Antibody swaps against a fungal DUF336 protein

A glutamate on one helix is the most distinctive residue of this site, because all three light-chain loops of the starting antibody form hydrogen bonds with it. It belongs to the target, a DUF336-domain-containing protein from Dothideomycetes.

Target sequence: MYITRVLLPLISLPFLALGQNLSSTNGIGSTPQERHFVTAQQAQTIIAAAAANATAIQIPQNIAVVDPSGLLVAFLRQDNAYIGSIDISMKKARTAVLFNGLSSGGLFPIYLNGYLIGGVGVSGGTVSQDEEVATAGVLGLGALTSAS

Starting antibody Fv: VH: EVQLQESGPSLVKPSQTLSLTCSVTGDSIDKDDWSWIRKFPGNKLEYMGYITYTGKTYYHPSLKSRISITRDTSKNQYYLQLNSVTTEDTATYYCARDGLKYWGQGTSVTVSS VL: DIVLTQSPATLSVTPGDSVSLSCRASQSVGHSLHWYQQKSHESPRLLIKYVLMSLSGIPSRFSGSGSGTDFTLSINSVETEDFGMYFCQQSFALPYTFGGGTKLEIK

Predicted structure:
């Protein structure tokens, strides 16, 4: 059902004017009606971009992508990545979506076209190396690490 | 809030070993990774290396034969050792937390006869 | 090593002017480019990480742009507290490297 203001672009665009604070609700796509999910192919694109950056800095990484519900979509352990951080990378990815789109040291929410579609977690290097690799993954999809 | 403070000698003779200490307060060093950076006369900055929370190190290739970064988690301190110094090692030395947001004040070291 | 070339070496401006500082990398560093300010007798201060990400407490007049090999730090309406040295730094490849700096000084 349209708001009677059919003069504007479709339902999803004008309704940003409903005053909802995206930073306090995990962003657009957090409700059942607006739920958007990172696909397996998109997760592979994120992992490929992150892995390329990890290779360039010669620091092997564990890279995990989860959907907005925190369920694992894809994971890569690069050869020689620190095995103790496999679980850490998955926990980082889940944390990014469960804590209101949290961004911190190797964990980021994934925002595509304003929608929260999942989270990425990276572990295996220094905290800043994990952050850089995770950032490269999200940007490699053409997505953002924050709602705005 | 994390604070870092360098300490050590301000004058070292050529061929000797430069030893610096970084004292960290406001957080535990076993939860993060820690760096040494130096600034030469003329404003040239050089990233020297790091030590990770697991004790792994990285060293700049030009320093690899002479540098050692170690830590003592019980004292919440980490250390720089630079062997066989020359006058070209004269610089201000900084300790910094990984990501290079938190820096110490810097300590000036002169290598001279 | 990746060489970062900053230009100009010195930039003389009047408070209120808007300025741009350039950093060029000898090879692509993607988005792994960071900006620091260093005032006399102080430690470097991280202003912007990953080209665009301002740190907490950094005035909104500071912004970054670019990707790959060409990067810019912009200061909209320079204030007297902004004078000092500015450095870019890449974290794309080890060893991490810094640019030679740009001195921002009062005209």
């Amino acid at each position: 059902m349209y708001i009677t203001r059919v003069l504007l672009p479709l339902i999803s665009l004008p309704f940003l004017a409903l005053g909802q604070n995206l930073s306090s609700t995990n962003g657009i796509g957090s409700t059942p009606q607006e739920r958007h999910f990172v696909t397996a192919q998109q997760a592979q694109t994120i992992i490929a971009a992150a892995a390329a950056n990890a290779t360039a800095i010669q620091i092997p990484q564990n890279i995990a992508v989860v959907d907005p519900s925190g369920l694992l979509v894809a994971f890569l352990r690069q050869d020689n990545a620190y095995i103790g951080s496999i679980d850490i990378s998955m926990k980082k990815a889940r944390t990014a979506v469960l804590f209101n789109g949290l961004s911190s040291g190797g964990l980021f929410p994934i925002y595509l076209n304003g929608y929260l579609i999942g989270g990425v977690g990276v572990s295996g290097g220094t905290v800043s190396q994990d952050e850089e690799v995770a950032t490269a993954g999200v940007l490699g999809l053409g997505a953002l690490t924050s709602a705005s | 809030e994390v604070q870092l403070q360098e300490s050590g000698p301000s004058l070292v003779k050529p061929s000797q070993t430069l030893s610096l200490t970084c004292s960290v307060t406001g957080d535990s060093i076993d939860k993060d990774d820690w760096s040494w950076i130096r600034k030469f006369p003329g404003n040239k900055l050089e990233y020297m290396g790091y030590i990770t929370y697991t004790g792994k190190t990285y060293y700049h290739p030009s320093l690899k034969s002479r540098i050692s970064i170690t830590r003592d988690t019980s004292k919440n301190q980490y250390y720089l050792q630079l062997n066989s110094v020359t006058t070209e090692d004269t610089a201000t030395y900084y300790c910094a937390r990984d990501g290079l947001k938190y820096w110490g004040q810097g300590t000036s070291v002169t290598v001279s006869s | 090593d990746i060489v970062l070339t900053q230009s100009p070496a010195t930039l003389s401006v009047t408070p209120g002017d808007s300025v741009s500082l350039s950093c060029r990398a000898s090879q692509s560093v993607g988005h792994s480019l960071h900006w620091y300010q260093q005032k006399s007798h102080e430690s470097p201060r991280l202003l912007i990480k990953y080209v665009l990400m301002s740190l907490s407490g950094i005035p909104s007049r500071f912004s970054g742009s670019g990707s790959g090999t060409d990067f810019t730090l912009s200061i909209n309406s320079v204030e007297t507290e902004d004078f000092g040295m500015y450095f870019c730094q890449q974290s794309f490849a080890l060893p991490y490297t810094f640019g030679g700096g740009t001195k921002l000084e009062i005209k």

Binder residues are marked HC for the heavy chain or LC for the light chain, and unmarked residues, such as that glutamate, Glu132, are the target's. Numbering is sequential along each chain. Each trial makes one swap in the parent, the best design so far. All structures and outcomes are computed, so they reflect a model's judgment of the interface and no measurement of binding.

Problem 1. What does LC S54L, a serine-to-leucine swap in CDR-L2, do?

Solution. It is predicted to be harmless but no help, so the starting design remains the parent. Neither side chain keeps a contact with the target. Elsewhere, HC Asp33 gains a hydrogen bond to Thr126, and LC Tyr50 stops resting against Glu131.

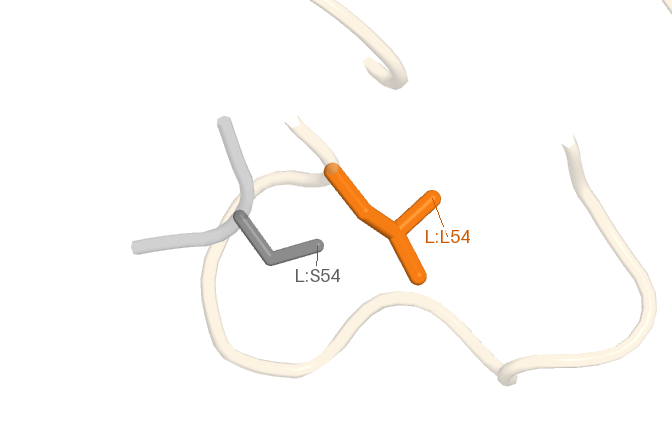
LC S54L is shown with the old side chain gray and the new one orange, and no target residue (blue in close-ups) is near enough to draw. In every panel, a dashed line is a polar contact in that particular model; the text goes by what most predictions agree on, which may be fewer bonds.

Problem 2. HC Y53D trades an aromatic ring in CDR-H2 for a short acid. How does it fare?

Solution. Predicted affinity rises sharply, and this design becomes the parent. The tyrosine has no lasting contact, and the aspartate only grazes Thr126. The larger change is at HC Asp32, which gains hydrogen bonds to Thr126 and to the side chain and backbone of Ser128. Meanwhile, HC Asp33 loses its packing against Thr126, HC Asp98 its hydrogen bond to Thr126, and LC Ser32 its bond to Glu132. The benefit may therefore be indirect, coming from a resettling of the heavy chain against this polar patch.

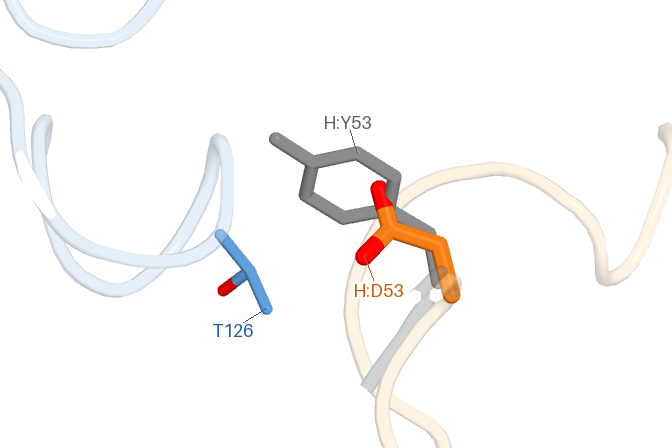
HC Y53D is shown beside target Thr126, with the old binder laid onto the new pose.

Problem 3. Does it matter if HC K31S removes a positive charge from CDR-H1?

Solution. Computed binding goes down steeply, and the lysine stays. Neither residue holds onto the target, and the only contact change is a regained hydrogen bond from LC Ser32 to Glu132. The contacts do not explain the loss, although the lysine might help organize the acidic binder residues around it.

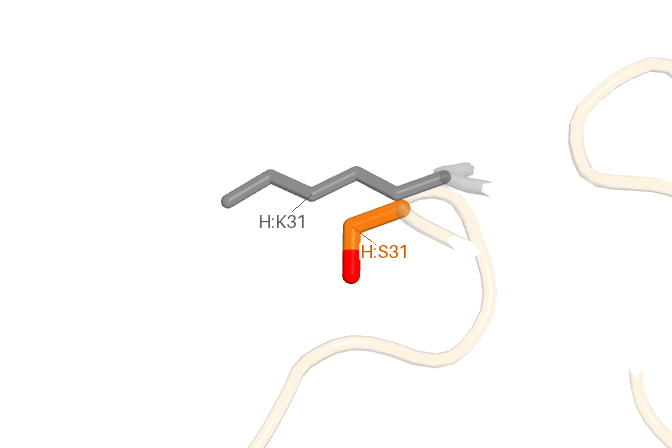
HC K31S is shown with no target residue close enough to draw.

Problem 4. What follows when LC L52F puts an aromatic ring in place of a CDR-L2 leucine?

Solution. The swap is superior by the score and is carried forward into a new parent. The leucine makes no steady contact, whereas the phenylalanine lies against Leu139 and Leu144. Its longer, broader side chain probably covers nonpolar surface that leucine cannot reach.

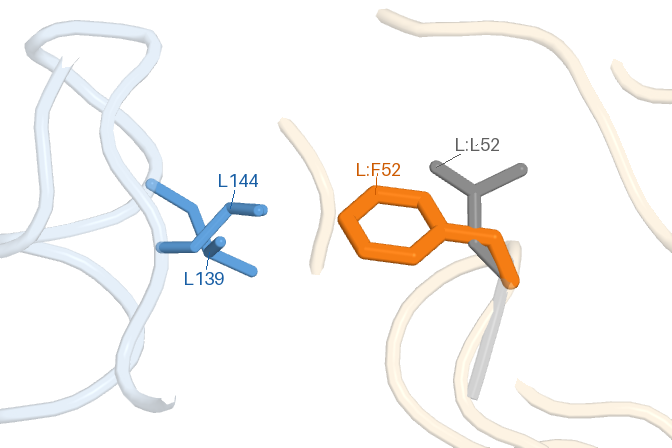
LC L52F is shown with target Leu139 and Leu144.

Problem 5. HC D98F replaces an acid in CDR-H3 with phenylalanine. What is the result?

Solution. Predicted affinity holds level, and the parent stands. The aspartate bonds to Ser128 but sits near the like charge of Glu131. Phenylalanine removes that charge and presses against Ser128 and Glu132, while HC Asp32 loses hydrogen bonds to Thr126 and the Ser128 backbone. The gains and losses may cancel.

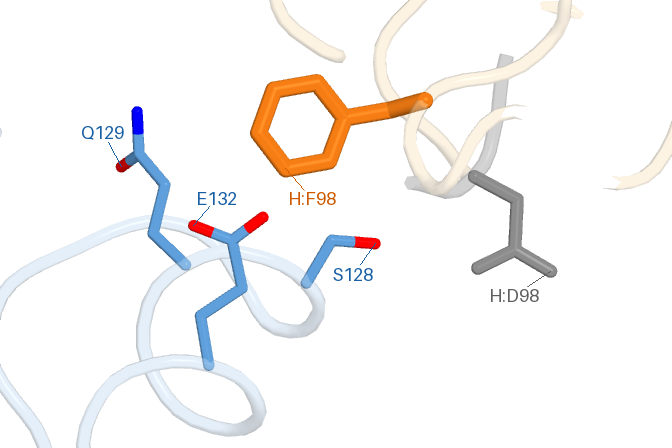
HC D98F is shown with target Ser128, Gln129 and Glu132.

Problem 6. How does CDR-L3 respond to the much larger side chain of LC A93F?

Solution. The swap is predicted to be harmless, but it brings no gain and is not kept. Both residues sit against Ala56, so the ring finds no new partner. LC Ser91 loses its bond to Glu132 and LC Tyr96 its contact with Ile57, while HC Asp32 picks up Val127.

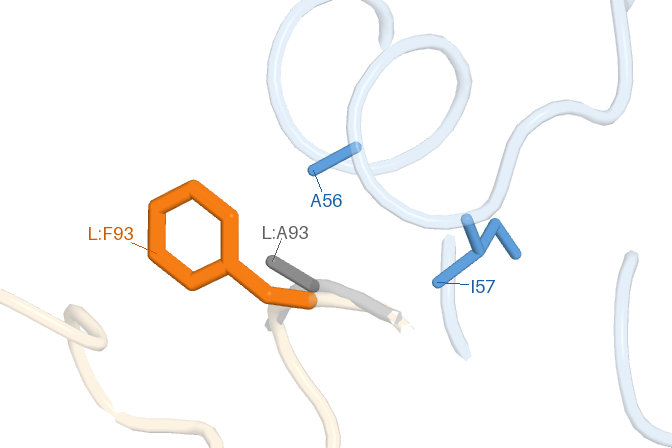
LC A93F is shown with target Ala56 and Ile57.

Problem 7. LC Y96E turns a CDR-L3 tyrosine into glutamate. What happens?

Solution. Predicted affinity falls, so the parent keeps its tyrosine. That residue both leans on Ile57 and forms a hydrogen bond with Glu132, and the glutamate does neither. An acid is probably a poor substitute for a hydrogen-bond donor beside the target's own carboxylate.

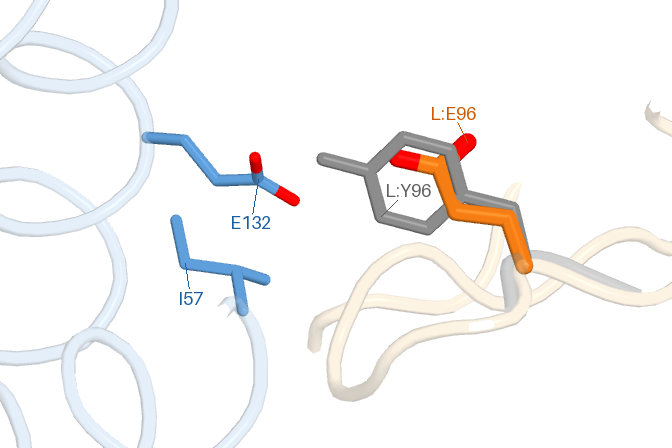
LC Y96E is shown with target Ile57 and Glu132.

Problem 8. What is the effect of HC D32S, which leaves a small neutral side chain in CDR-H1?

Solution. Computed binding hardly moves, and the parent is retained. The aspartate's hydrogen bonds to Thr126 and Ser128 give way to a glancing touch from serine. HC Asp98 also ceases to crowd Glu131, which may compensate. Alternatively, those bonds may be worth less than their appearance in trial 2 suggests.

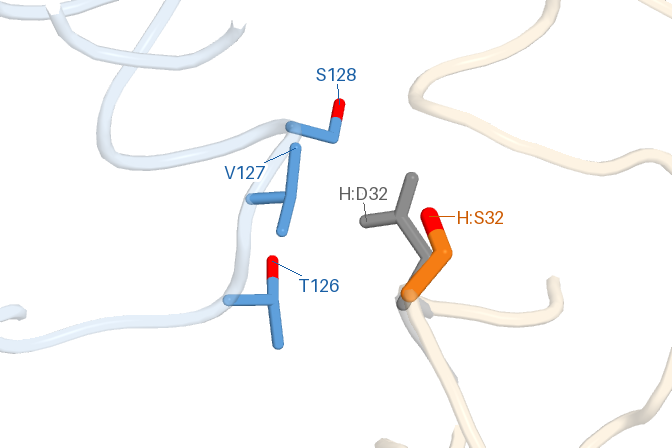
HC D32S is shown with target Thr126, Val127 and Ser128.

Problem 9. Does LC S91H, which brings an imidazole into CDR-L3, change the prediction?

Solution. It is neither superior nor inferior by the score, and the serine stays. Histidine preserves the hydrogen bond to Glu132 and adds packing against it. Either polar side chain seems adequate, and the extra contact earns nothing evident.

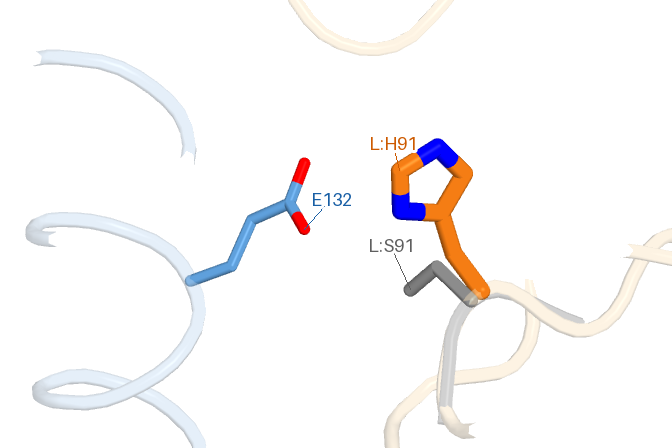
LC S91H is shown with target Glu132.

Problem 10. HC D32I makes a charged CDR-H1 position hydrophobic. How does it compare with the parent?

Solution. Predicted affinity is about the same, and the swap is set aside. The isoleucine side chain cannot form the aspartate's hydrogen bonds to Thr126 and Ser128, and it settles against Val127 instead. Neighboring HC Asp33 gains a bond to Ser128, perhaps taking over part of the polar role.

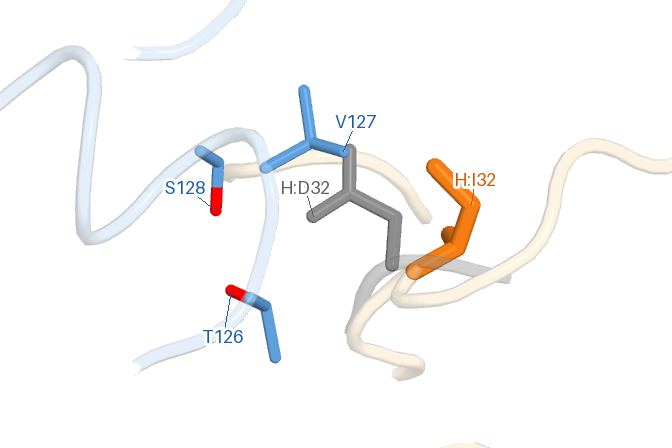
HC D32I is shown with target Thr126, Val127 and Ser128.

Problem 11. What comes of shortening a CDR-L3 side chain with LC L94V?

Solution. Computed binding stays level, leaving the parent in place. Both residues touch Ile57 and make a backbone-to-backbone hydrogen bond with Ala56, and valine also meets Gln58. A main-chain bond can survive a change of side chain, which likely explains the tolerance.

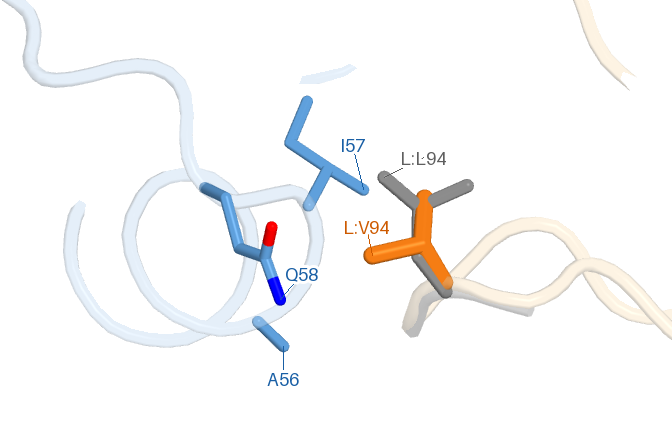
LC L94V is shown with target Ala56, Ile57 and Gln58.

Problem 12. LC A93L puts leucine in place of the CDR-L3 alanine. What does the model predict?

Solution. The swap is predicted to be very harmful and is dropped. Leucine still contacts Ala56, as alanine does, but adjacent LC Phe92 loses its packing against Ala52. Size alone cannot be the reason, since phenylalanine is tolerated here. Possibly the branched leucine disturbs its neighbor in a way that a flat ring does not.

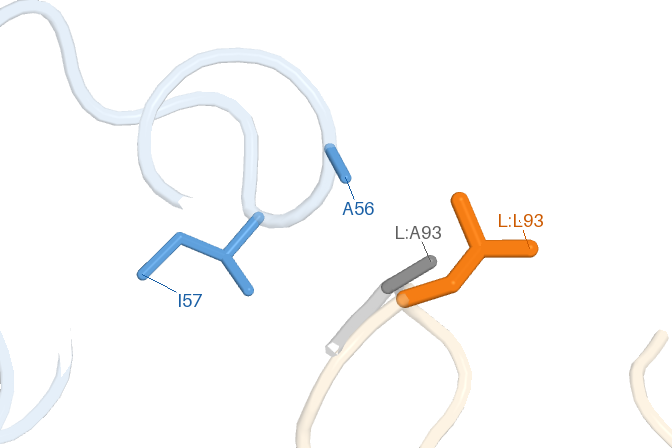
LC A93L is shown with target Ala56 and Ile57.

Problem 13. What does reversing a CDR-H1 charge with HC D32R do?

Solution. The design ties with the parent by the score and does not replace it. Arginine gives up the bonds to Thr126 and Ser128 and finds no stable partner. HC Asp33 and HC Asp98 now rest against those two residues, respectively, and LC His31 bonds to the Leu139 backbone, while LC Ser91 lets go of Glu132. With serine, isoleucine and arginine all tolerated, the interface appears able to adjust around this position.

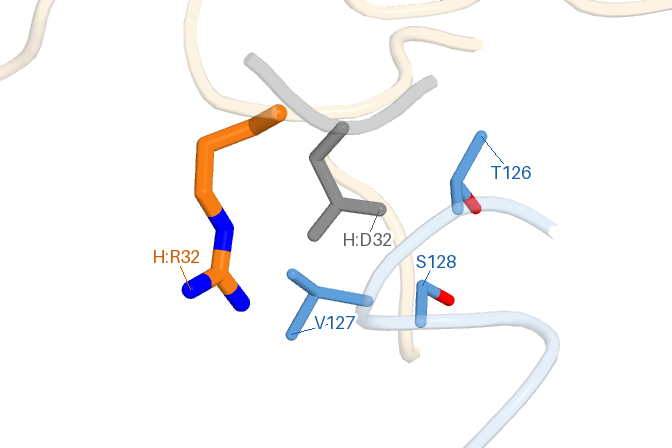
HC D32R is shown with target Thr126, Val127 and Ser128.

Problem 14. HC G99K adds a long, positive side chain to CDR-H3. How does the design fare?

Solution. Predicted affinity is essentially unchanged, and the glycine stays. Glycine only brushes Ser128, whereas lysine lies against it and forms a salt bridge with Glu131. The cost of stripping water from the charges and ordering a flexible side chain may offset the attraction.

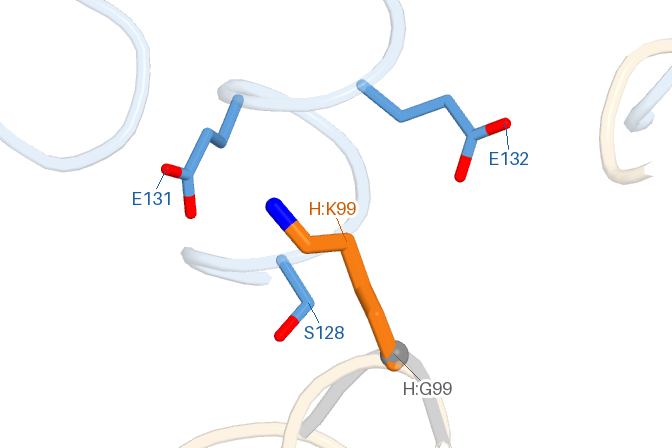
HC G99K is shown with target Ser128, Glu131 and Glu132.

Problem 15. What happens when LC Y50F removes a hydroxyl from CDR-L2?

Solution. The swap is predicted to be harmless, with no advantage over the parent, which is kept. Both rings cover Thr135 and Leu139, and phenylalanine also touches Glu132, to which LC Ser32 regains a hydrogen bond. The hydroxyl seems dispensable.

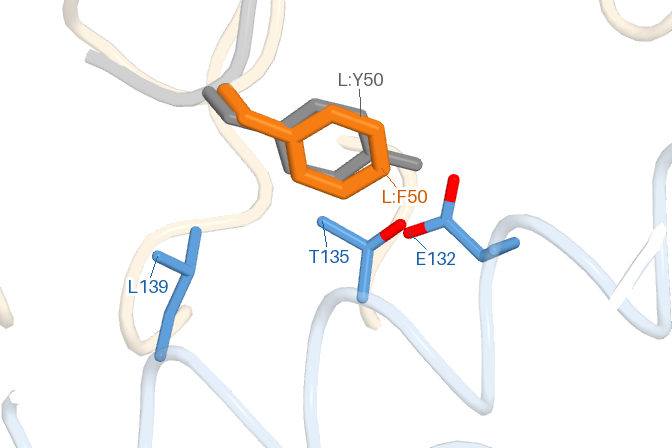
LC Y50F is shown with target Glu132, Thr135 and Leu139.

The best design overall carries HC Y53D/LC L52F. It is far superior to the start by the score, and its interface is modelled with confidence.

Final sequence: VH: EVQLQESGPSLVKPSQTLSLTCSVTGDSIDKDDWSWIRKFPGNKLEYMGYITDTGKTYYHPSLKSRISITRDTSKNQYYLQLNSVTTEDTATYYCARDGLKYWGQGTSVTVSS VL: DIVLTQSPATLSVTPGDSVSLSCRASQSVGHSLHWYQQKSHESPRLLIKYVFMSLSGIPSRFSGSGSGTDFTLSINSVETEDFGMYFCQQSFALPYTFGGGTKLEIK

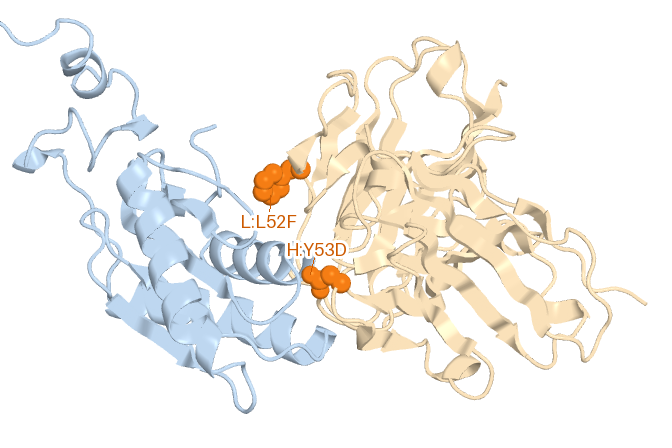
The whole final complex is shown with the target pale blue, the binder pale orange and the side chains of HC Y53D/LC L52F as orange spheres.

The predictions favor a binder that covers the target's nonpolar patches with its light chain. An aromatic ring at LC 52 reaches Leu139 and Leu144, and LC His31, LC Met53 and either tyrosine or phenylalanine at LC 50 join it on Leu139. LC Phe92, Ala93 and Leu94 line the stretch from Ala52 to Ile57, with backbone hydrogen bonds to Asn53 and Ala56. Glu132 is suited by hydrogen-bond donors, namely tyrosine at LC 96 and serine or histidine at LC 91.

On the heavy chain, which faces Thr126 through Gln129, the predictions favor aspartate over tyrosine at HC 53 and lysine over serine at HC 31, although neither makes much direct contact. HC 32, 98 and 99 accept quite different side chains without predicted gain, even when a salt bridge forms. The changes to avoid, by these predictions, are an acid at LC 96, leucine at LC 93 and serine in place of HC Lys31.